# Fitting an Antibody Fv to a Trp Operon Repressor Homolog

The target is a Trp operon repressor homolog from Gammaproteobacteria: MENVRWQSVLELVSLPRASEDTAMLLGLLLSHDEREAIGGRLAVFRALLDGQQSQRQIAASLGVSIATITRASNNLKTMSEAERALLSRLIL

The starting binder has heavy (HC) and light (LC) chains, each numbered sequentially: VH: QVQLLQGGAGLLKPSETLSLTCAVYGGSVSDVDISWIRQPPGKGLEWIGEILDNTIINYNPSLESRISISVDTSKNQVFLRVRFVTAADTAVYFCSGVYLDDDSDEVVYIWGQGTMVTVSS VL: DIVMTQSPLSLPVTPGEPASISCRSSQSLIDPFGLNLLVWYLQKPGQAPHLLIYLADERASGVPGRFSGSGSGTDFTLKISRVEVEDVGVYYCMQGKQPPHTFGQGTKLEIK

Modelled complex:
């Protein structure tokens, strides 16, 4: 089952924890580069969903290529309105 | 679509200041990220610097003490200045741009025609 | 600075044959989204460079389908499935990951 291991991760991270325990867990499970990548993706999606900045402003302020921001924006456009609303509630 | 047209002086003496322009047509300079790239005769490309979102300026550290990039939105132009030129600054100078095409939602890369700059010995 | 290394530097090709150009970077070009910030340009004789490929594998609008890019991290390849006479010129890779942005030395494609 290709998603069995991923399901285990989902179940684990869904449990409530103190932030220092979560930091220890994610520090074990993720490399430094992986943590930086996840943080960067979160910042980009938050900025896009917030709607206060243009894509060029987001690229400049976060130090990310405009091509990357455009790819992320187009990925969000493939989601349904309901999915985007849920995502906004989860991460804004 | 958006085009870049270059202007400025092509023949200089050592120690003079090189001044080049990059004019934006078919769009606003405020919507284009501009870079300057040069190419010495018969050689490869060298990135000089960029201006992003009309505010963030990055320079090649090898030239940083001598260069400036600025924008004049009223003229719809970006400028490059290189002070204290020498024969080593002889090259074709290009401006290039990146913008979002409203019709296709795609990132578009464009280049100016280039300006040959010669610094006499 | 990220050093970009192309091979071969000279590439004589018979029309109709495939061509392949390698580009290697001294550091990974992967951005926080897992995208490779690698660009391919073609400079035809007497012209400014023009874009072929961005994000390592995205063909620019108007670029013929015989051009393709691939690779990830530090190793990238530009392929031309069937070279045409109009493809002559110098091919450059460039990293867009961080300033100062840097180019490979160029690969001169010629008809033999």
């Amino acid at each position: 089952m290709e998603n069995v291991r991923w399901q285990s991760v989902l179940e684990l991270v869904s449990l409530p924890r103190a932030s220092e325990d979560t930091a220890m867990l994610l520090g074990l499970l993720l490399s430094h580069d992986e943590r930086e990548a996840i943080g960067g993706r979160l910042a980009v999606f938050r900025a896009l969903l917030d709607g206060q900045q243009s894509q060029r402003q987001i690229a400049a302020s976060l130090g990310v290529s405009i091509a990357t921001i455009t790819r992320a924006s187009n990925n969000l456009k493939t989601m349904s309105e309901a999915e985007r609303a849920l995502l906004s509630r989860l991460i804004l | 679509q958006v085009q870049l047209l270059q202007g400025g002086a092509g023949l200089l003496k050592p120690s003079e200041t090189l001044s080049l322009t990059c004019a934006v047509y078919g769009g606003s300079v405020s919507d284009v990220d501009i870079s300057w790239i040069r190419q010495p005769p018969g050689k490869g490309l060298e990135w000089i610097g960029e201006i992003l979102d009309n505010t963030i300026i990055n320079y090649n550290p090898s030239l940083e003490s001598r260069i400036s990039i600025s924008v004049d939105t009223s003229k719809n132009q970006v400028f490059l200045r290189v002070r204290f030129v020498t024969a080593a600054d002889t090259a074709v100078y290009f401006c290039s741009g990146v913008y979002l095409d409203d019709d296709s939602d795609e990132v578009v890369y464009i280049w100016g025609q280039g300006t040959m700059v010669t610094v006499s010995s | 600075d990220i050093v970009m290394t192309q091979s071969p530097l000279s590439l004589p090709v018979t029309p109709g044959e495939p061509a392949s150009i390698s580009c290697r970077s001294s550091q990974s070009l992967i951005d926080p989204f897992g995208l490779n910030l690698l660009v391919w340009y073609l400079q035809k004789p007497g012209q400014a460079p023009h874009l072929l490929i961005y994000l390592a594998d995205e063909r620019a609008s108007g670029v013929p389908g015989r051009f393709s890019g691939s690779g990830s991290g530090t190793d990238f390849t530009l392929k031309i499935s069937r070279v045409e006479v109009e493809d002559v010129g110098v091919y450059y890779c460039m990293q867009g990951k961080q300033p100062p942005h840097t180019f490979g030395q160029g690969t001169k494609l010629e008809i033999k």

Every structure and outcome here reflects a computational prediction, not a laboratory measurement.

## CDR-H3 and CDR-L1

Problem: Step 1 makes the change HC D105Y. The starting design has no reliable placement on the target, so HC Asp105 has no known partners. Does predicted affinity rise or fall?

Solution: It falls. The variant cannot be placed reliably either, so contacts offer no explanation. The starting design remains the parent sequence.

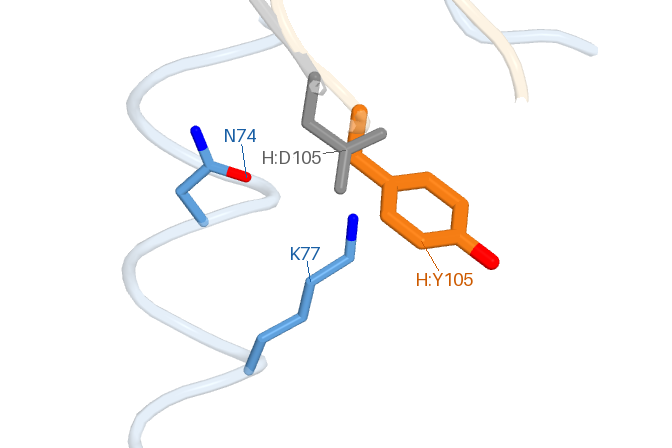
HC D105Y near target Asn74 and Lys77, with the old side chain gray, the new one orange and target residues blue. In every panel, a dashed line is a polar contact in that particular model; the discussion ignores those that don't recur across predictions.

Problem: Step 2 tries LC F33L, again with no trustworthy contacts for the old residue. What is the net effect on predicted binding?

Solution: Essentially none. The binding geometry stays uncertain, and we keep phenylalanine.

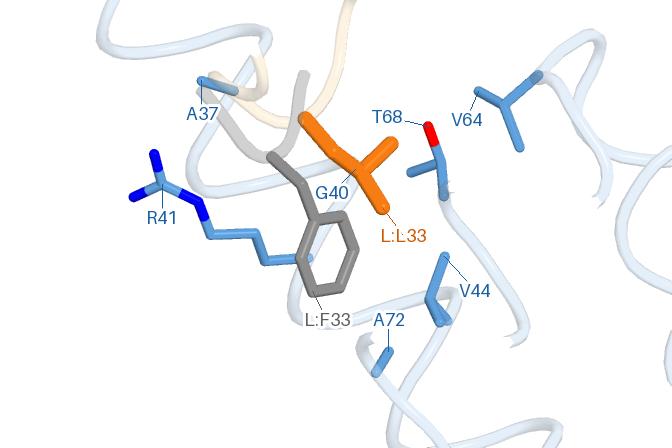
LC F33L near target Arg41, Val44, Thr68 and Ala72.

Problem: Step 3 is LC L37Q, replacing a CDR-L1 leucine whose partners are also unknown. Should we expect better or worse binding?

Solution: Far better predicted binding. The complex now takes a definite shape, with LC Gln37 hydrogen-bonding to target Ser65 and Thr68. Its amide probably satisfies hydroxyl groups that leucine cannot. This variant becomes the parent sequence.

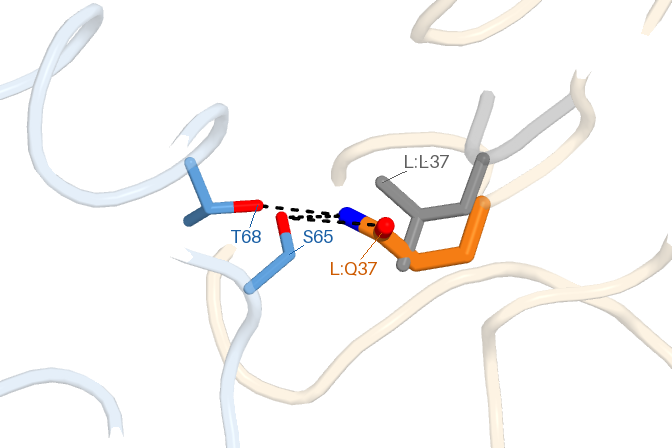
LC L37Q beside target Ser65 and Thr68.

## Around target Ala60, Val64 and Ala67

Problem: Step 4 combines HC I56V with LC G34R/L55I. HC Ile56 rests on target Ala60, LC Gly34 grazes target Ala37 and Arg41, and LC Leu55 meets target Ala67. Is this variant predicted to bind less well than the parent sequence?

Solution: No, comparable binding is predicted. Valine keeps the Ala60 contact, arginine only brushes Arg41, and isoleucine skims target Ala67 and Arg71. Neighboring contacts shift both ways, perhaps cancelling out. None of these changes is kept.

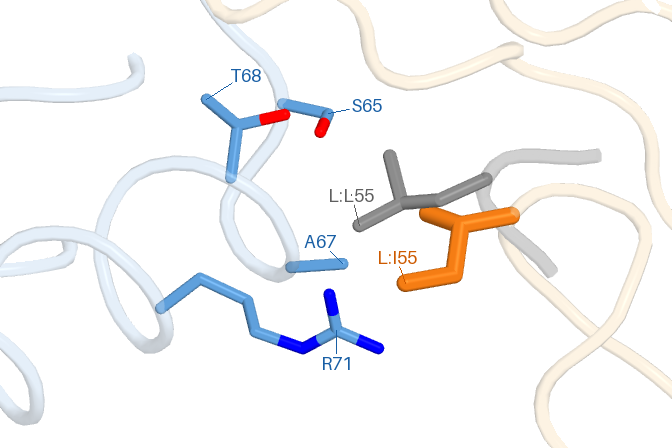
LC L55I near target Ser65, Ala67, Thr68 and Arg71.

Problem: Step 5 introduces LC P32I, where proline lies against target Val64. In deciding what to keep, should we expect worse binding?

Solution: No, it is predicted to bind far better. LC Ile32 retains Val64, reaches target Ala37 and Gly40, and makes a backbone hydrogen bond to target Arg41, while LC Phe33 loses its own. Isoleucine plausibly fills the space over those small helix residues, and unlike proline it offers a backbone NH. The change joins the parent sequence.

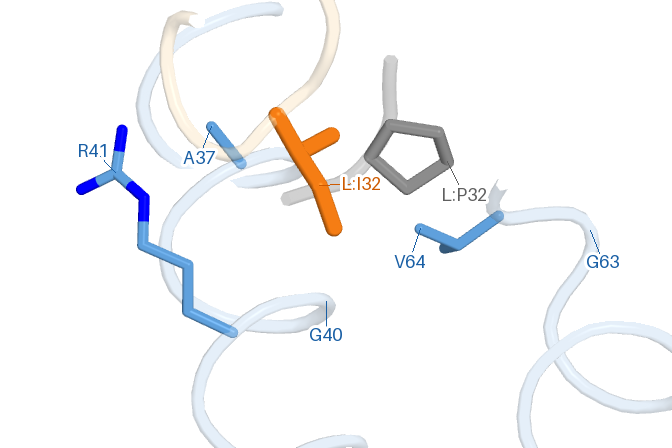
LC P32I among target Ala37, Gly40, Arg41 and Val64.

## CDR-H3 and CDR-H2

Problem: Step 6, HC D105N, neutralizes an aspartate that forms a salt bridge with target Lys77. Does the variant gain or lose predicted affinity?

Solution: Neither. Asparagine hydrogen-bonds to target Gln55 and Asn74 instead, apparently an even trade. The parent sequence stands.

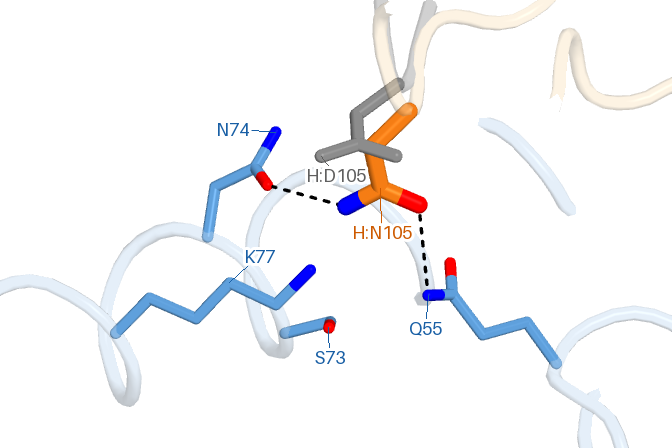
HC D105N with target Gln55, Ser73, Asn74 and Lys77.

Problem: Step 7 makes HC L100V/D105N/V107P. HC Leu100 touches target Gln55 and Ile66, HC Asp105 pairs with target Lys77, and HC Val107 meets target Ile66 and Thr70. What is the net effect on modelled binding?

Solution: A net gain, and all three changes carry forward. HC Val100 sits against Ile66 and Thr70, and HC Pro107 against target Ala67 and Thr70. HC Asn105 hydrogen-bonds to target Gln55, Ser73 and Asn74, and HC Glu106 also bonds to Asn74. Since D105N alone is neutral, the other changes may reshape the loop to suit it, but no single change can take the credit.

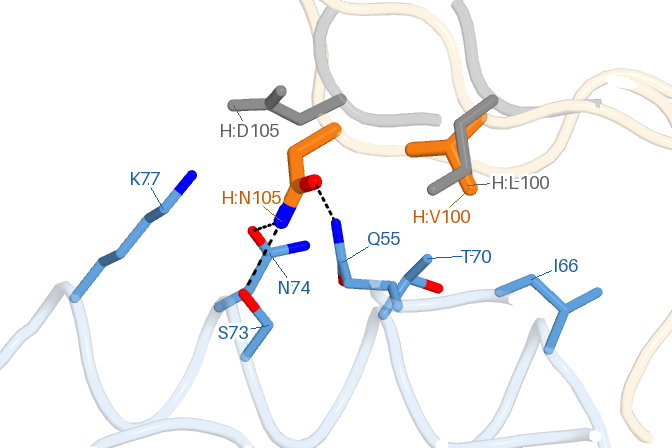
HC L100V/D105N with target Gln55, Ile66, Thr70, Ser73, Asn74 and Lys77.

Problem: Step 8 is HC D53S. This CDR-H2 aspartate forms a salt bridge with target Arg56 and leans on target Gln57. Would predicted binding be better or worse?

Solution: Neither; about the same. Serine keeps the Gln57 contact but gives up the salt bridge, possibly tolerated because HC Asp33 also pairs with Arg56. Aspartate stays.

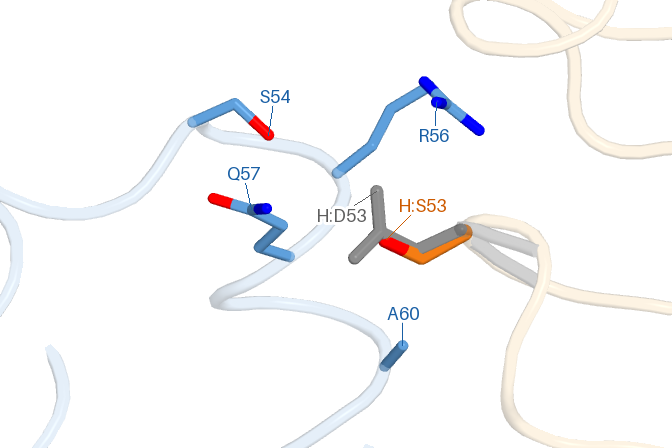
HC D53S near target Arg56 and Gln57.

## Around target Arg71, Arg56 and Ala60

Problem: Step 9 tries LC L35I, where leucine lies against target Thr68 and Arg71. Would one anticipate a drop in predicted binding?

Solution: No, similar binding is predicted. Isoleucine touches the same residues, suggesting that branching matters little here. We keep leucine.

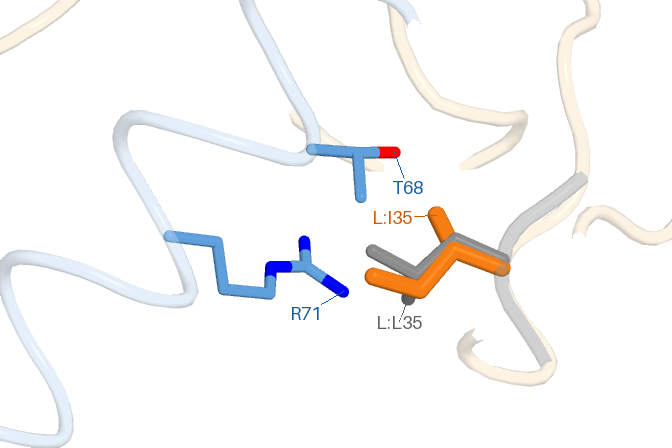
LC L35I beside target Thr68 and Arg71.

Problem: Step 10, HC S30G, replaces a CDR-H1 serine whose backbone hydrogen-bonds to target Arg56. Should we expect this candidate to bind worse?

Solution: No, about the same in the prediction. Glycine preserves the bond, which presumably needs no side chain. The change is not adopted.

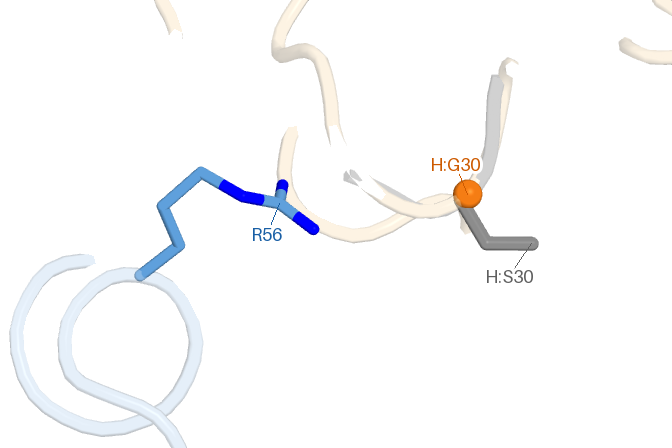
HC S30G beside target Arg56.

Problem: Step 11 makes HC L52M at a leucine touching target Ala60. Is computed affinity gained or lost?

Solution: Neither. Methionine covers the same alanine, whose methyl group seems to accept either nonpolar partner. The parent sequence is unchanged.

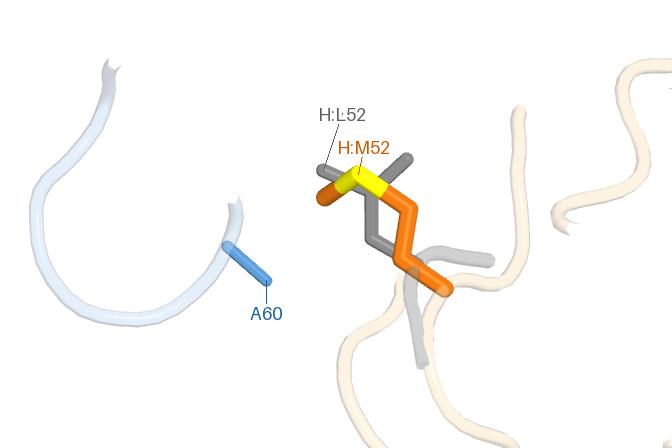
HC L52M beside target Ala60.

Problem: Step 12, HC S30N, revisits the serine with the backbone bond to target Arg56. What happens to predicted binding overall?

Solution: No net effect. Asparagine keeps that bond, as glycine does, again suggesting that the main chain does the work. Serine remains.

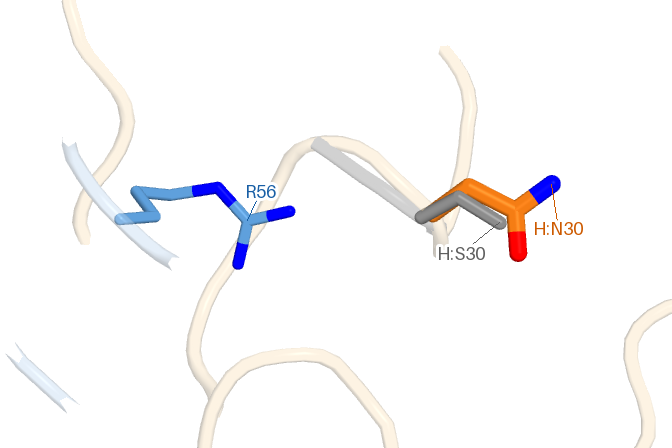
HC S30N beside target Arg56.

## The target's helical surface

Problem: Step 13, LC F33Y, adds a hydroxyl to a ring nestled among target Arg41, Val44, Phe45, Thr68 and Ala72. Do you expect better or worse binding?

Solution: Worse, by the prediction. Tyrosine keeps those neighbors and adds a hydrogen bond to target Asn75 and a backbone bond to Arg41. However, LC Ile32 loses its Ala37 contact and Arg41 bond, and HC Asp31 loses its backbone bond to target Arg56. Accommodating the hydroxyl may shift the binder, costing more than the new contacts return. Phenylalanine stays.

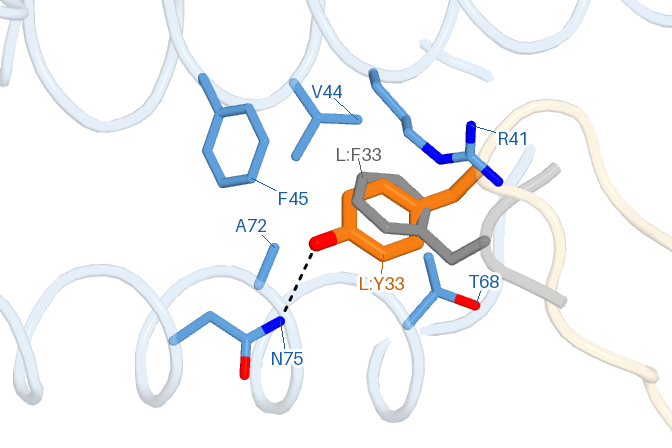
LC F33Y among target Arg41, Val44, Phe45, Thr68, Ala72 and Asn75.

Problem: Step 14, LC L35F, enlarges the leucine resting on target Thr68 and Arg71. Would you anticipate a loss of modelled binding?

Solution: No, comparable binding is expected. The ring meets the same residues, and extra packing by LC Asp31, Leu55 and Glu58 brings no evident benefit. The site appears roomy, and the parent sequence stands.

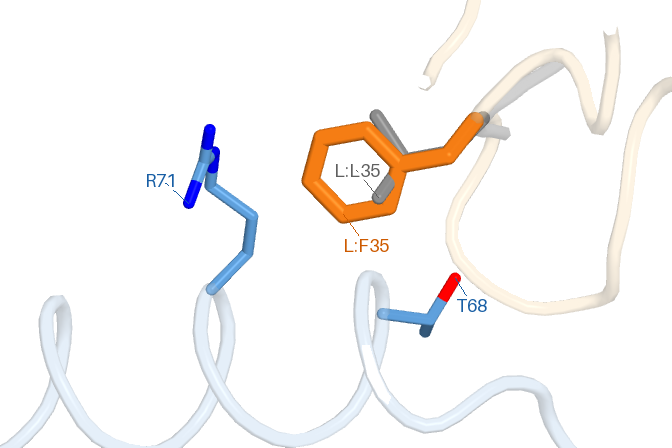
LC L35F beside target Thr68 and Arg71.

Problem: Step 15 combines HC N105G with LC F33N/L35F. HC Asn105 bonds to target Gln55, Ser73 and Asn74, LC Phe33 occupies the pocket around target Val44 and Phe45, and LC Leu35 touches target Thr68 and Arg71. Should we expect worse binding than with the parent sequence?

Solution: Yes, far worse predicted binding. Glycine loses those hydrogen bonds and only grazes target Thr70 and Asn74. LC Asn33 no longer reaches target Phe45 or Ala72, and it gains a backbone bond to target Arg41 as LC Ile32 loses one. Because L35F alone is neutral, the lost polar network, the underfilled pocket or both are the likely cause. The variant is set aside.

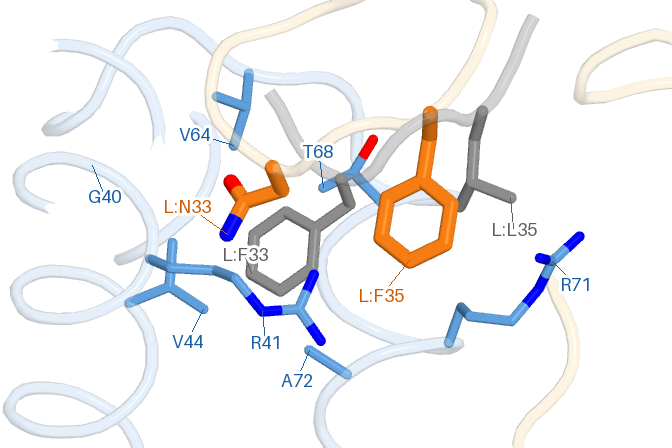
LC F33N/L35F with target Arg41, Val44, Thr68, Arg71 and Ala72.

## The whole interface

The best design comes from step 7 and carries HC L100V/D105N/V107P and LC P32I/L37Q. It has a confidently modelled interface and is predicted to bind far better than the start.

Its sequence is: VH: QVQLLQGGAGLLKPSETLSLTCAVYGGSVSDVDISWIRQPPGKGLEWIGEILDNTIINYNPSLESRISISVDTSKNQVFLRVRFVTAADTAVYFCSGVYVDDDSNEPVYIWGQGTMVTVSS VL: DIVMTQSPLSLPVTPGEPASISCRSSQSLIDIFGLNQLVWYLQKPGQAPHLLIYLADERASGVPGRFSGSGSGTDFTLKISRVEVEDVGVYYCMQGKQPPHTFGQGTKLEIK

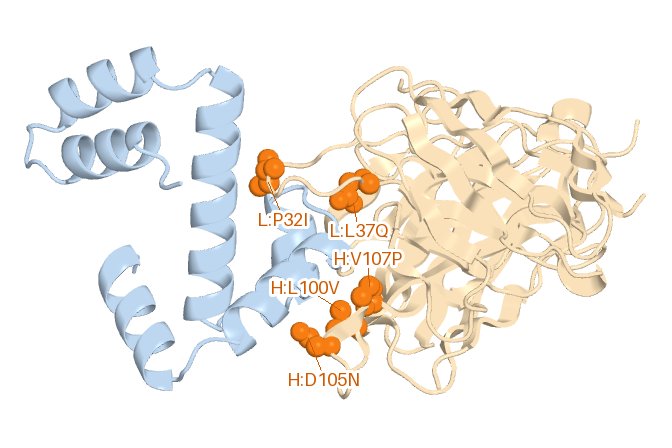
The final complex, with the target pale blue, the binder pale orange and side chains that differ from the start as orange spheres.

What does this target want? In CDR-L1, the predictions favor an amide at LC 37 for target Ser65 and Thr68, a branched hydrophobic residue at LC 32 over target Ala37, Gly40 and Val64, and phenylalanine at LC 33. In CDR-H3, they favor HC Val100, Asn105 and Pro107 as a set, combining compact packing on target Ile66, Ala67 and Thr70 with hydrogen bonds around target Asn74.

HC 30, 52 and 53 and LC 35 tolerate the replacements tried, without predicted gain. The predictions disfavor tyrosine at LC 33, tyrosine at HC 105 (tried only in the starting design), and stripping away the LC 33 ring together with the HC 105 amide.